# Mutating a minibinder against a Sphingomonadaceae regulator

The target is a regulator protein from Sphingomonadaceae, or possibly one domain of it.

Target sequence: MNTHIVADPAPHPVITLVDDDPGVRRSVQLLLRSRGYDVRSYASSTAMLADAHVLDAACLVTDYLMPELDGIAVLDALRERGWKGPAILVSAYCSPRLLERAQRQGFASVMEKPLREHFLSETVSRLIGNGGRRPVPLP

Starting binder sequence: SEGMRRLVLAEFEEFVVRLRAEMAERRRARGGGPSSPAEKLEDTKVMEKRNEEFLDEFAARNGLSSDEIDAYETELEARFHAVVREVNSQ

Folding the sequences together gives this model.
Amino acid sequence: MNTHIVADPAPHPVITLVDDDPGVRRSVQLLLRSRGYDVRSYASSTAMLADAHVLDAACLVTDYLMPELDGIAVLDALRERGWKGPAILVSAYCSPRLLERAQRQGFASVMEKPLREHFLSETVSRLIGNGGRRPVPLP
Amino acid sequence: SEGMRRLVLAEFEEFVVRLRAEMAERRRARGGGPSSPAEKLEDTKVMEKRNEEFLDEFAARNGLSSDEIDAYETELEARFHAVVREVNSQ
Repeated sequence: MNTHIVADPAPHPVITLVDDDPGVRRSVQLLLRSRGYDVRSYASSTAMLADAHVLDAACLVTDYLMPELDGIAVLDALRERGWKGPAILVSAYCSPRLLERAQRQGFASVMEKPLREHFLSETVSRLIGNGGRRPVPLP
Repeated sequence: SEGMRRLVLAEFEEFVVRLRAEMAERRRARGGGPSSPAEKLEDTKVMEKRNEEFLDEFAARNGLSSDEIDAYETELEARFHAVVREVNSQ
């Protein structure tokens, strides 16, 4: 008997996180899970783009400097595959040129490392839903 | 132009030599051992800042707007990322 499936609460929005630092991945995953999100984290752009479920993400948080595809190229690849969600770019140094490029390429936000936990979680909440509320999934 | 592209690539290679020397000195100043993740983050921030300074200075010396340097942007960026990966692997 599985009656709670019919009455289950809305599934948690999934955040895709790409960063090669395992400490960053763990700390961001713990933070975002405490705010009601699921997180799929990847050490590389290649690993992320190989995941069959990557297009399900409600938001992308990606490092800029990555070996094969940088964070801007990753967003381009996802857009080419039809993904429409908001994206946050993370960089060690947020130069005016990087900010302009990221805006042109459709990033909703650019954040400088080390990530400020309250700023990250608030930005994700705002980008996914109005005022931090989780979307109610449609059956 | 072809001549401008050759110039930017040549000056970028000279910049890379200086960048590697700066990063080696930073490691030496820390005692010469493996860099911690926090130290690598600071080094990456410095390298990215130096790269932006190089691009801005090259554009100013040659009368290029930010839009005009964008034509070389993809090739220089890929080369720069390779340097950062190399430095941080040490």

All structures and changes in binding described here are computed predictions, not measurements.

## H81->G

Problem: Binder H81, in helix 3, rests against target Y64, L65 and D70. What happens when H81->G removes its side chain?

Solution: Predicted binding is weaker, and the starting design remains the running best. Glycine only grazes target L65, and binder K45 also loses its contacts with target Y93 and E112. Position 81 probably needs some bulk to cover this patch.

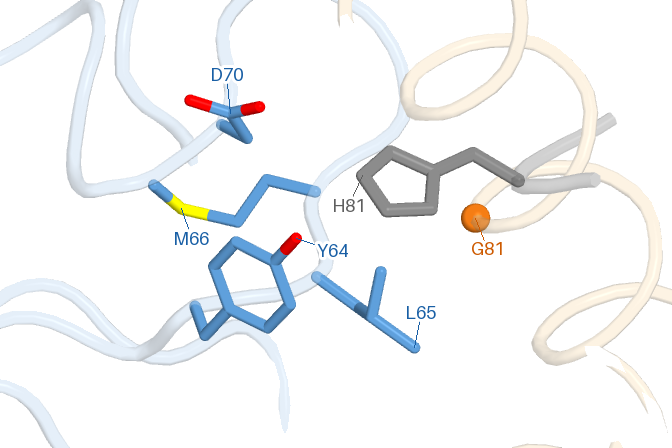
H81->G near target Y64, L65, M66 and D70, with the old side chain gray, the new one orange and target residues blue. These views use one predicted model apiece and draw its polar contacts as dashes; the text follows the consensus of the predictions, so the two can differ.

## F80->L

Problem: Binder F80, in helix 3, makes no lasting contact with the target. How does the smaller side chain of F80->L fare?

Solution: The modelled interface improves, and this mutant becomes the running best. Leucine settles against target L65, which it may fit more easily than a rigid ring does. Binder H81 gains a hydrogen bond to target D20 and contact with M66, while binder R85 leaves target P67.

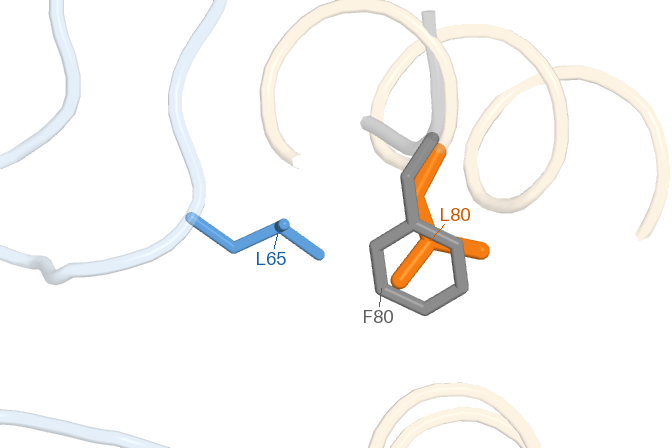
F80->L beside target L65, with the old binder laid onto the new pose.

## E48->Q

Problem: Binder E48, in helix 2, lies against target L65 and Y93 and hydrogen-bonds to S91. What does removing its charge with E48->Q do?

Solution: Predicted affinity increases, so Q48 joins L80 in the running best. The contacts are unchanged and do not explain the gain. One possibility is that a neutral amide costs less to bury beside hydrophobic residues than a carboxylate does.

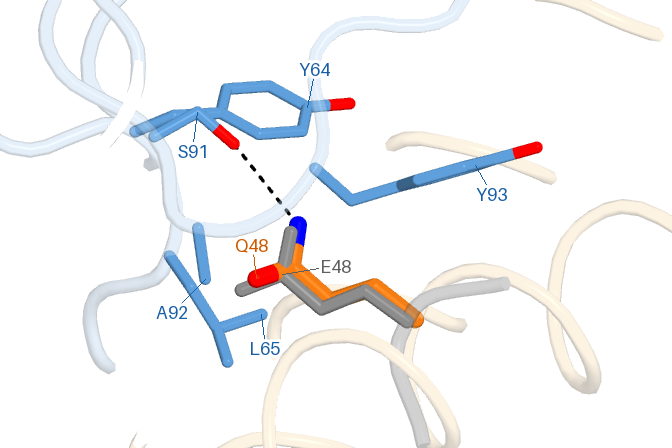
E48->Q among target L65, S91, A92 and Y93.

## E52->P

Problem: Binder E52, in helix 2, forms a hydrogen bond with target S95 and a salt bridge with R97. What follows from E52->P?

Solution: The mutant ranks worse and is set aside. Proline makes neither interaction and only brushes those two residues. It also lacks the backbone hydrogen that helices use for bonding, so it may disturb helix 2.

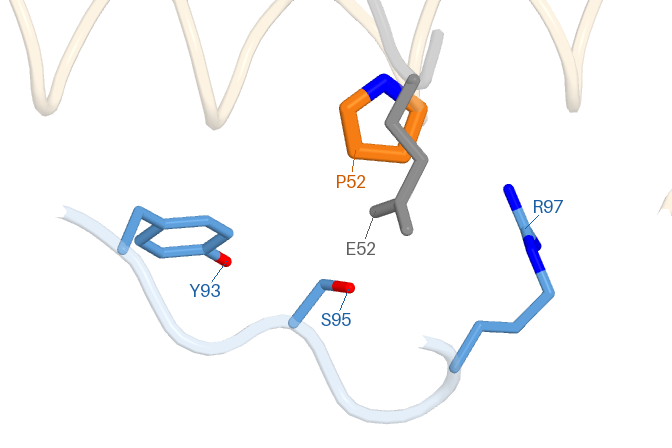
E52->P near target Y93, S95 and R97.

## T74->L

Problem: Binder T74, in helix 3, hydrogen-bonds to target R101. How does the larger, nonpolar side chain of T74->L compare?

Solution: The modelled interface deteriorates, so T74 stays. Leucine gives up the hydrogen bond and scarcely reaches target D70. New contacts at binder E52 and E77 do not compensate. These charged surroundings seem to suit a small polar residue.

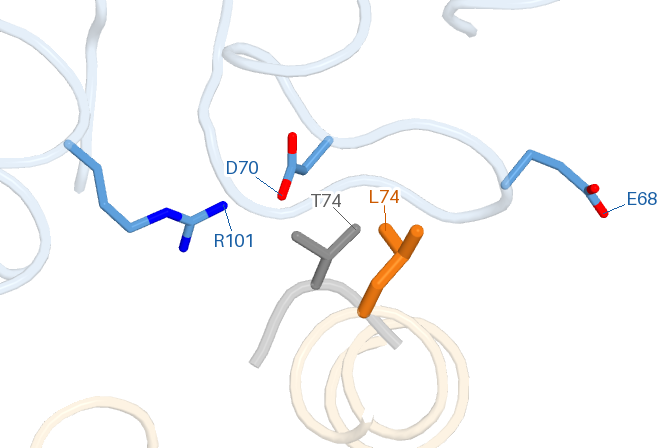
T74->L beside target E68, D70 and R101.

## L41->V

Problem: Binder L41, in helix 2, nestles against target loop residues A92, K113 and P114. What is the effect of shortening it with L41->V?

Solution: Predicted affinity decreases, and leucine is kept. Valine holds on to target K113 alone. It is still hydrophobic, but apparently too short to span all three residues.

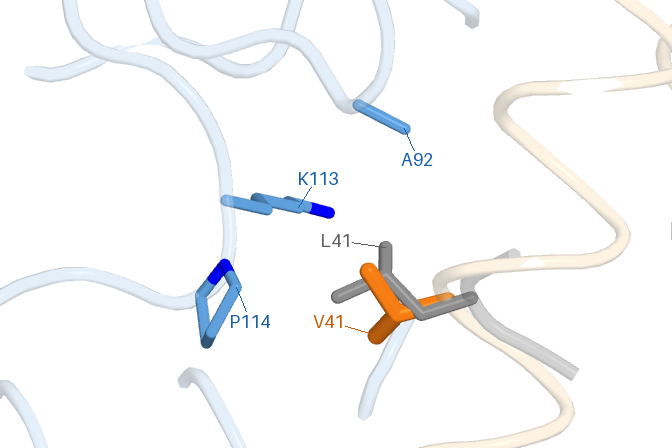
L41->V with target A92, K113 and P114.

## R85->H

Problem: In the running best, binder R85 in helix 3 only skims target D20. What does R85->H change?

Solution: Predicted binding is about the same, and the mutation is not carried forward. Histidine has no steady partner on the target, while binder D70 gains a backbone hydrogen bond to target R101. The arginine was probably contributing little.

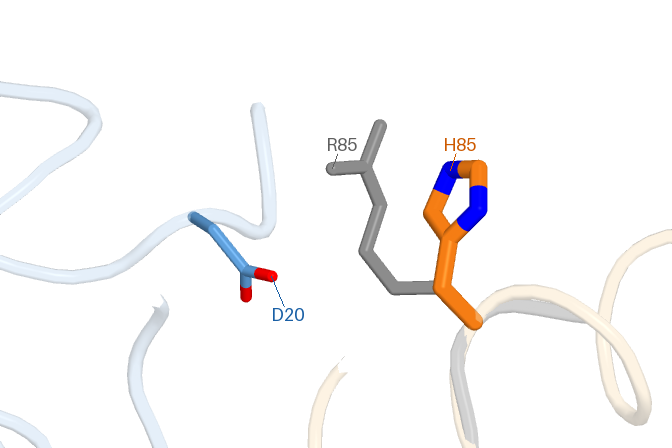
R85->H near target D20.

## K49->M

Problem: Binder K49, in helix 2, leans on target Y93. What happens when K49->M puts an uncharged chain of similar length there?

Solution: The mutant ranks about level with the running best, which keeps K49. Methionine meets target Y93 as lysine does, suggesting that the positive charge matters little here.

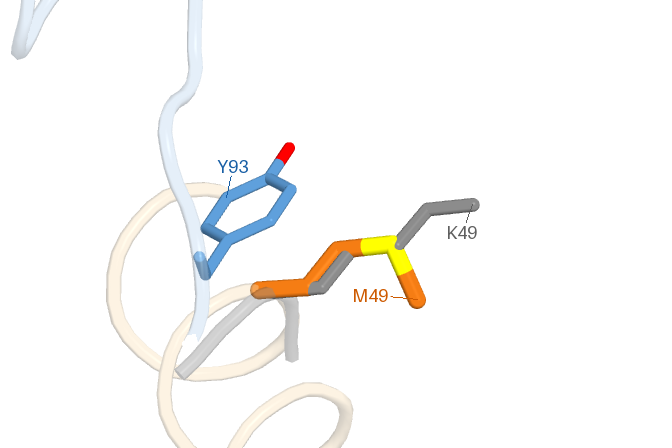
K49->M beside target Y93.

## L41->D

Problem: L41->D places a short acidic side chain in binder helix 2, opposite target A92, K113 and P114. How does the interface respond?

Solution: Predicted binding is far weaker, so L41 stays. Aspartate retains only a glancing contact with target P114 and forms no salt bridge with K113. Binder V84 also loses target L65, although binder Q48 and E52 gain contacts. The likely cost is trading hydrophobic packing for an unpaired charge.

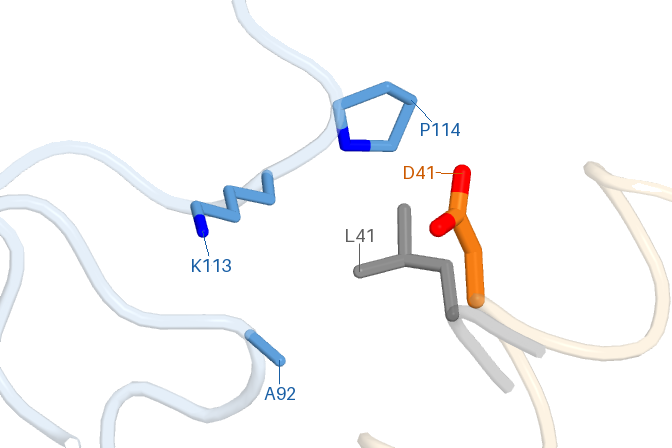
L41->D with target A92, K113 and P114.

## E52->N

Problem: E52->N makes this helix 2 position of the binder shorter and neutral, but still polar. What is the result?

Solution: Predicted affinity is essentially unchanged, and E52 is retained. Asparagine loses the salt bridge to target R97, keeps the hydrogen bond to S95 and picks up contact with Y93. Read alongside the proline mutant, this suggests that the hydrogen bond or an undisturbed helix matters more than the charge.

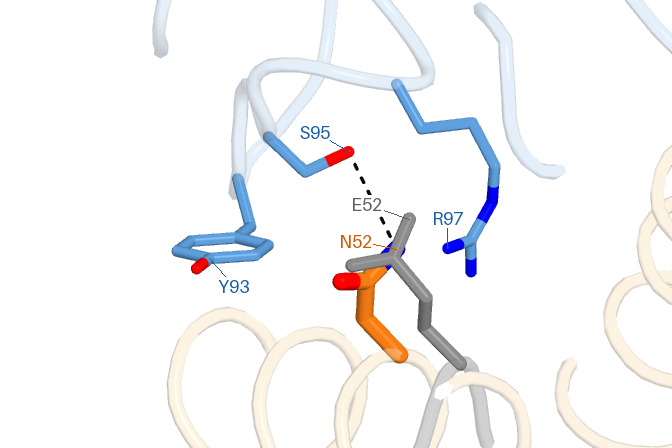
E52->N near target Y93, S95 and R97.

## K49->L

Problem: K49->L sets a branched hydrophobic side chain on binder helix 2, next to target Y93. How does it rank?

Solution: It ranks worse and is dropped. Leucine still touches target Y93, so the local contacts give no clear reason. On helix 3, binder T74 loses its hydrogen bond to target R101, perhaps because the branched chain shifts how the binder sits.

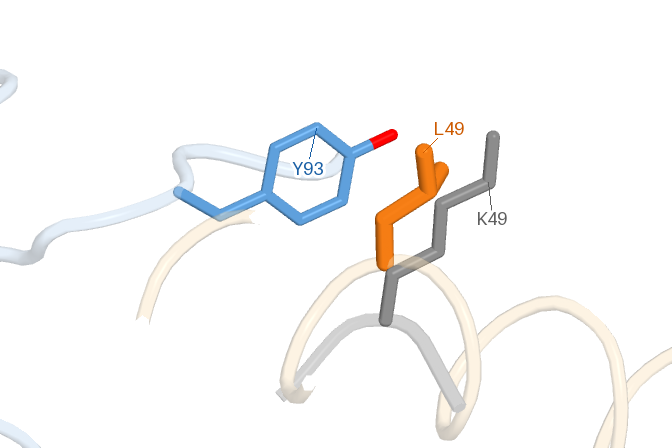
K49->L beside target Y93.

## D56->P

Problem: Binder D56, in helix 2, forms a salt bridge with target R97. What does D56->P do?

Solution: The modelled interface deteriorates sharply, and D56 stays. The salt bridge disappears, and the losses extend to helix 3: binder D70, T74 and V84 part from target R104, R101 and L65, respectively. Proline may distort the binder, though this mutant cannot separate that effect from the loss of charge.

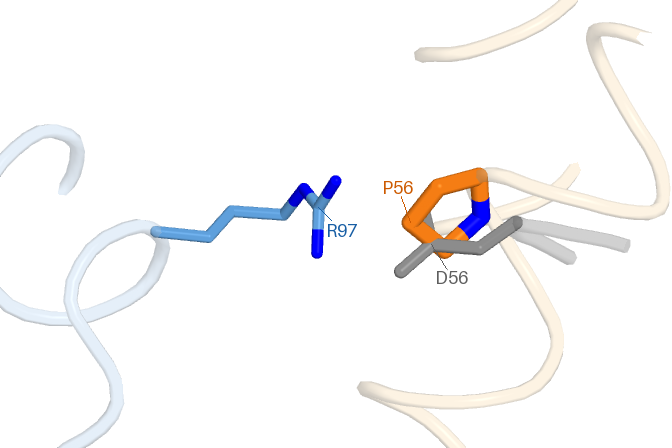
D56->P near target R97, with the old binder laid onto the new pose.

## K49->I

Problem: K49->I gives binder helix 2 a side chain that branches right beside the backbone. How does it compare with lysine?

Solution: Predicted binding is weaker, leaving the running best as it is. Contact with target Y93 persists, so the contacts do not account for the drop. Since methionine is tolerated while leucine and isoleucine are penalized, branching is a more plausible cause than hydrophobicity.

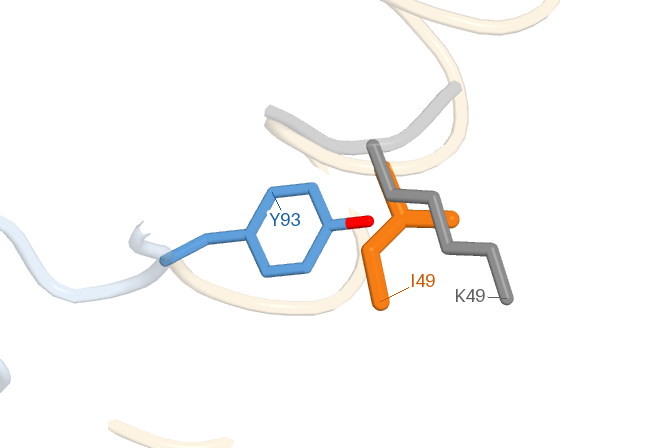
K49->I beside target Y93.

## H81->L

Problem: Binder H81, in helix 3, now hydrogen-bonds to target D20 and covers L65, M66 and P67. What comes of H81->L?

Solution: Predicted affinity holds roughly steady, and H81 is kept. Leucine loses the hydrogen bond but covers the same three loop residues, with mixed gains and losses elsewhere. Together with the glycine result, this suggests that filling the space counts for more than bonding to target D20.

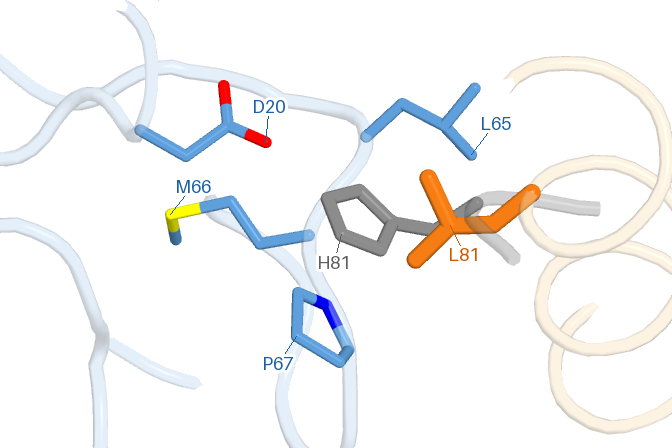
H81->L among target D20, L65, M66 and P67.

## Q48->I

Problem: Binder Q48, in helix 2, sits among target L65, S91 and Y93. What happens when Q48->I makes it purely hydrophobic?

Solution: The mutant ranks far worse, so Q48 remains. Isoleucine still meets target L65 and Y93 but cannot hydrogen-bond to S91. Glutamate and glutamine both make that bond, which points to a need for a polar tip at this position.

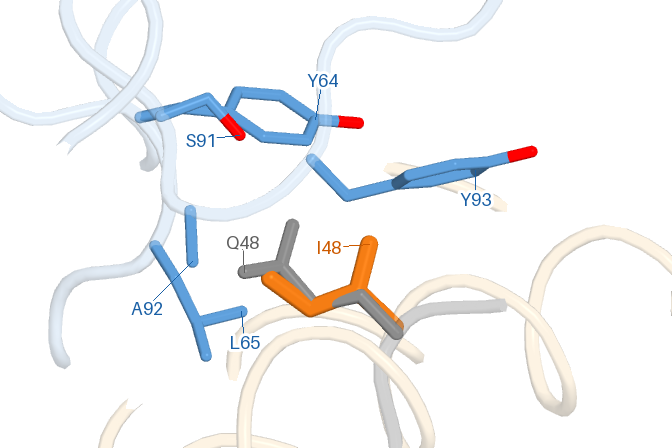
Q48->I among target L65, S91, A92 and Y93.

## V87->I

Problem: Binder V87, in helix 3, has no steady contact with the target. What does one extra carbon, through V87->I, do?

Solution: The modelled interface is about as good as before, and V87 stays. Isoleucine does not engage the target either, which probably explains the indifference. The only new contact lies elsewhere, between binder D70 and target R101.

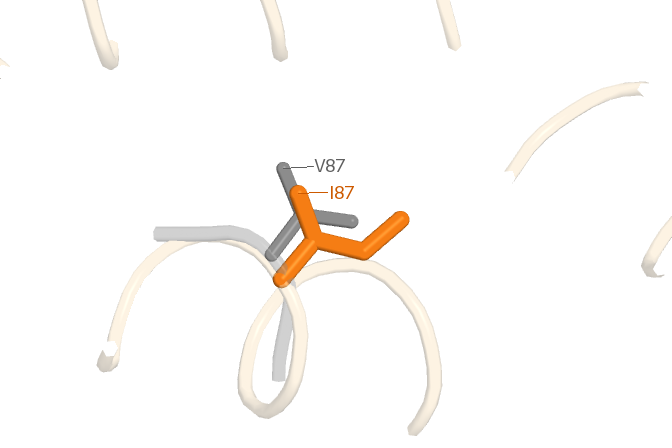
V87->I, with no target residue close enough to be drawn.

## E77->N

Problem: Binder E77, in helix 3, lies against target Y64 and L65. How does the shorter, neutral side chain of E77->N fare?

Solution: Predicted binding is far stronger, and N77 joins Q48 and L80 in the running best. Asparagine keeps both contacts and hydrogen-bonds to target Y64 and D70. Binder T74 also bonds to target D70, and binder D70 gains a backbone hydrogen bond to target R101, though binder E52 loses its salt bridge to target R97.

In the starting design, E77 sits close to the negative charge of target D70. An amide can donate a hydrogen bond to that carboxylate, so the mutation plausibly turns a repulsive neighbor into a partner.

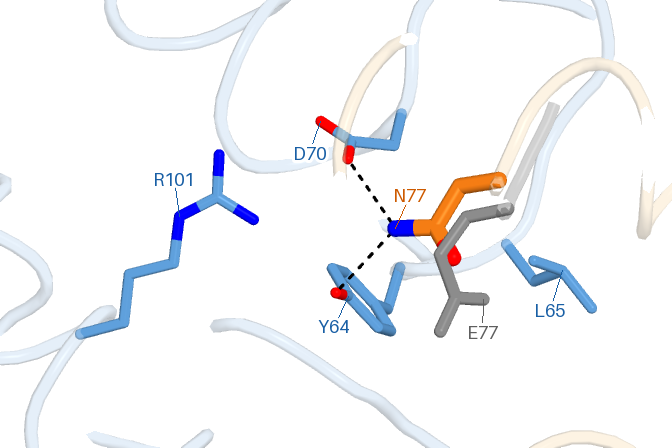
E77->N with target Y64, L65, D70 and R101.

## Q48->Y

Problem: Q48->Y brings an aromatic ring with a hydroxyl group to binder helix 2. How does it compare with glutamine?

Solution: Predicted affinity decreases, and the mutation is discarded. Tyrosine touches target A92 as well as L65 and Y93, but the hydrogen bond to S91 is gone. Among other shifts, binder L41 loses target A92 and binder T74 loses its bond to target D70. The ring is probably too large to place its hydroxyl where the amide sat.

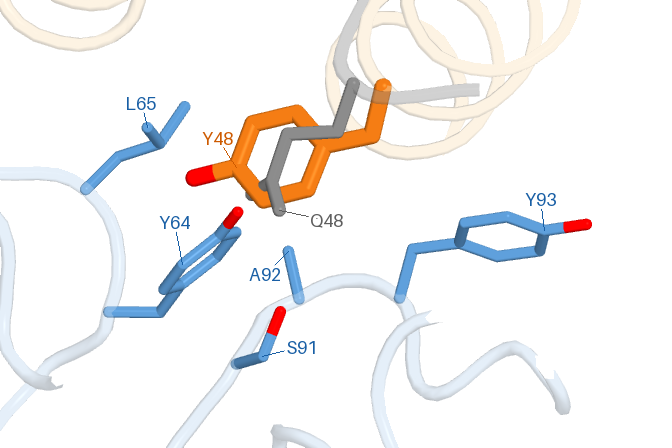
Q48->Y among target L65, S91, A92 and Y93.

## K49->G

Problem: K49->G removes a side chain of binder helix 2 that leans on target Y93. What is the effect?

Solution: The mutant ranks about the same, so the running best keeps K49. Glycine hardly reaches target Y93, and binder K45 and V84 lose contact with target A92 and L65, respectively. The contact made by position 49 appears dispensable, even though a branched side chain there carries a cost.

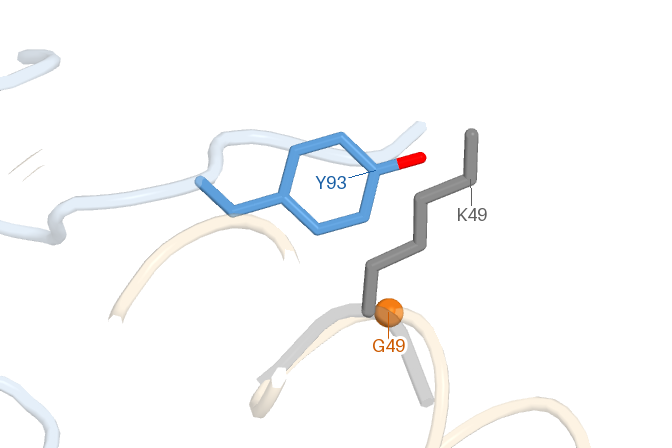
K49->G beside target Y93.

## The overall best design

The best design carries E48->Q, E77->N and F80->L. It ranks far better than the start, and its interface is predicted with confidence.

Final binder sequence: SEGMRRLVLAEFEEFVVRLRAEMAERRRARGGGPSSPAEKLEDTKVMQKRNEEFLDEFAARNGLSSDEIDAYETELNARLHAVVREVNSQ

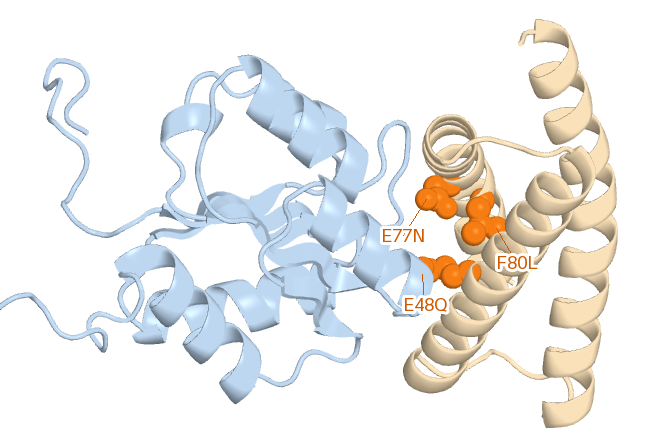
The whole final complex, with the target pale blue, the binder pale orange and the side chains that differ from the start as orange spheres.

## What this target wants from a binder

On binder helix 2, the predictions favor leucine at 41, with enough hydrophobic reach to span target A92, K113 and P114. At 48 they favor glutamine, which lies against target L65 and Y93 while hydrogen-bonding to S91. Position 52 accepts glutamate or asparagine, both of which bond to target S95, and aspartate at 56 pairs with target R97.

On binder helix 3, the largest predicted gain comes from a short, neutral amide at 77, bonding to target Y64 and D70. The predictions also favor a small polar residue at 74, leucine at 80 against target L65, and enough bulk at 81, from histidine or leucine, to cover the target loop from L65 to P67. Binder positions 85 and 87 tolerate the substitutions tried.

The predictions disfavor proline at binder positions 52 and 56, a shorter or acidic residue at 41, and side chains at 48 that give up the bond to target S91. They also count against leucine or isoleucine at 49, leucine at 74, glutamate at 77 and glycine at 81.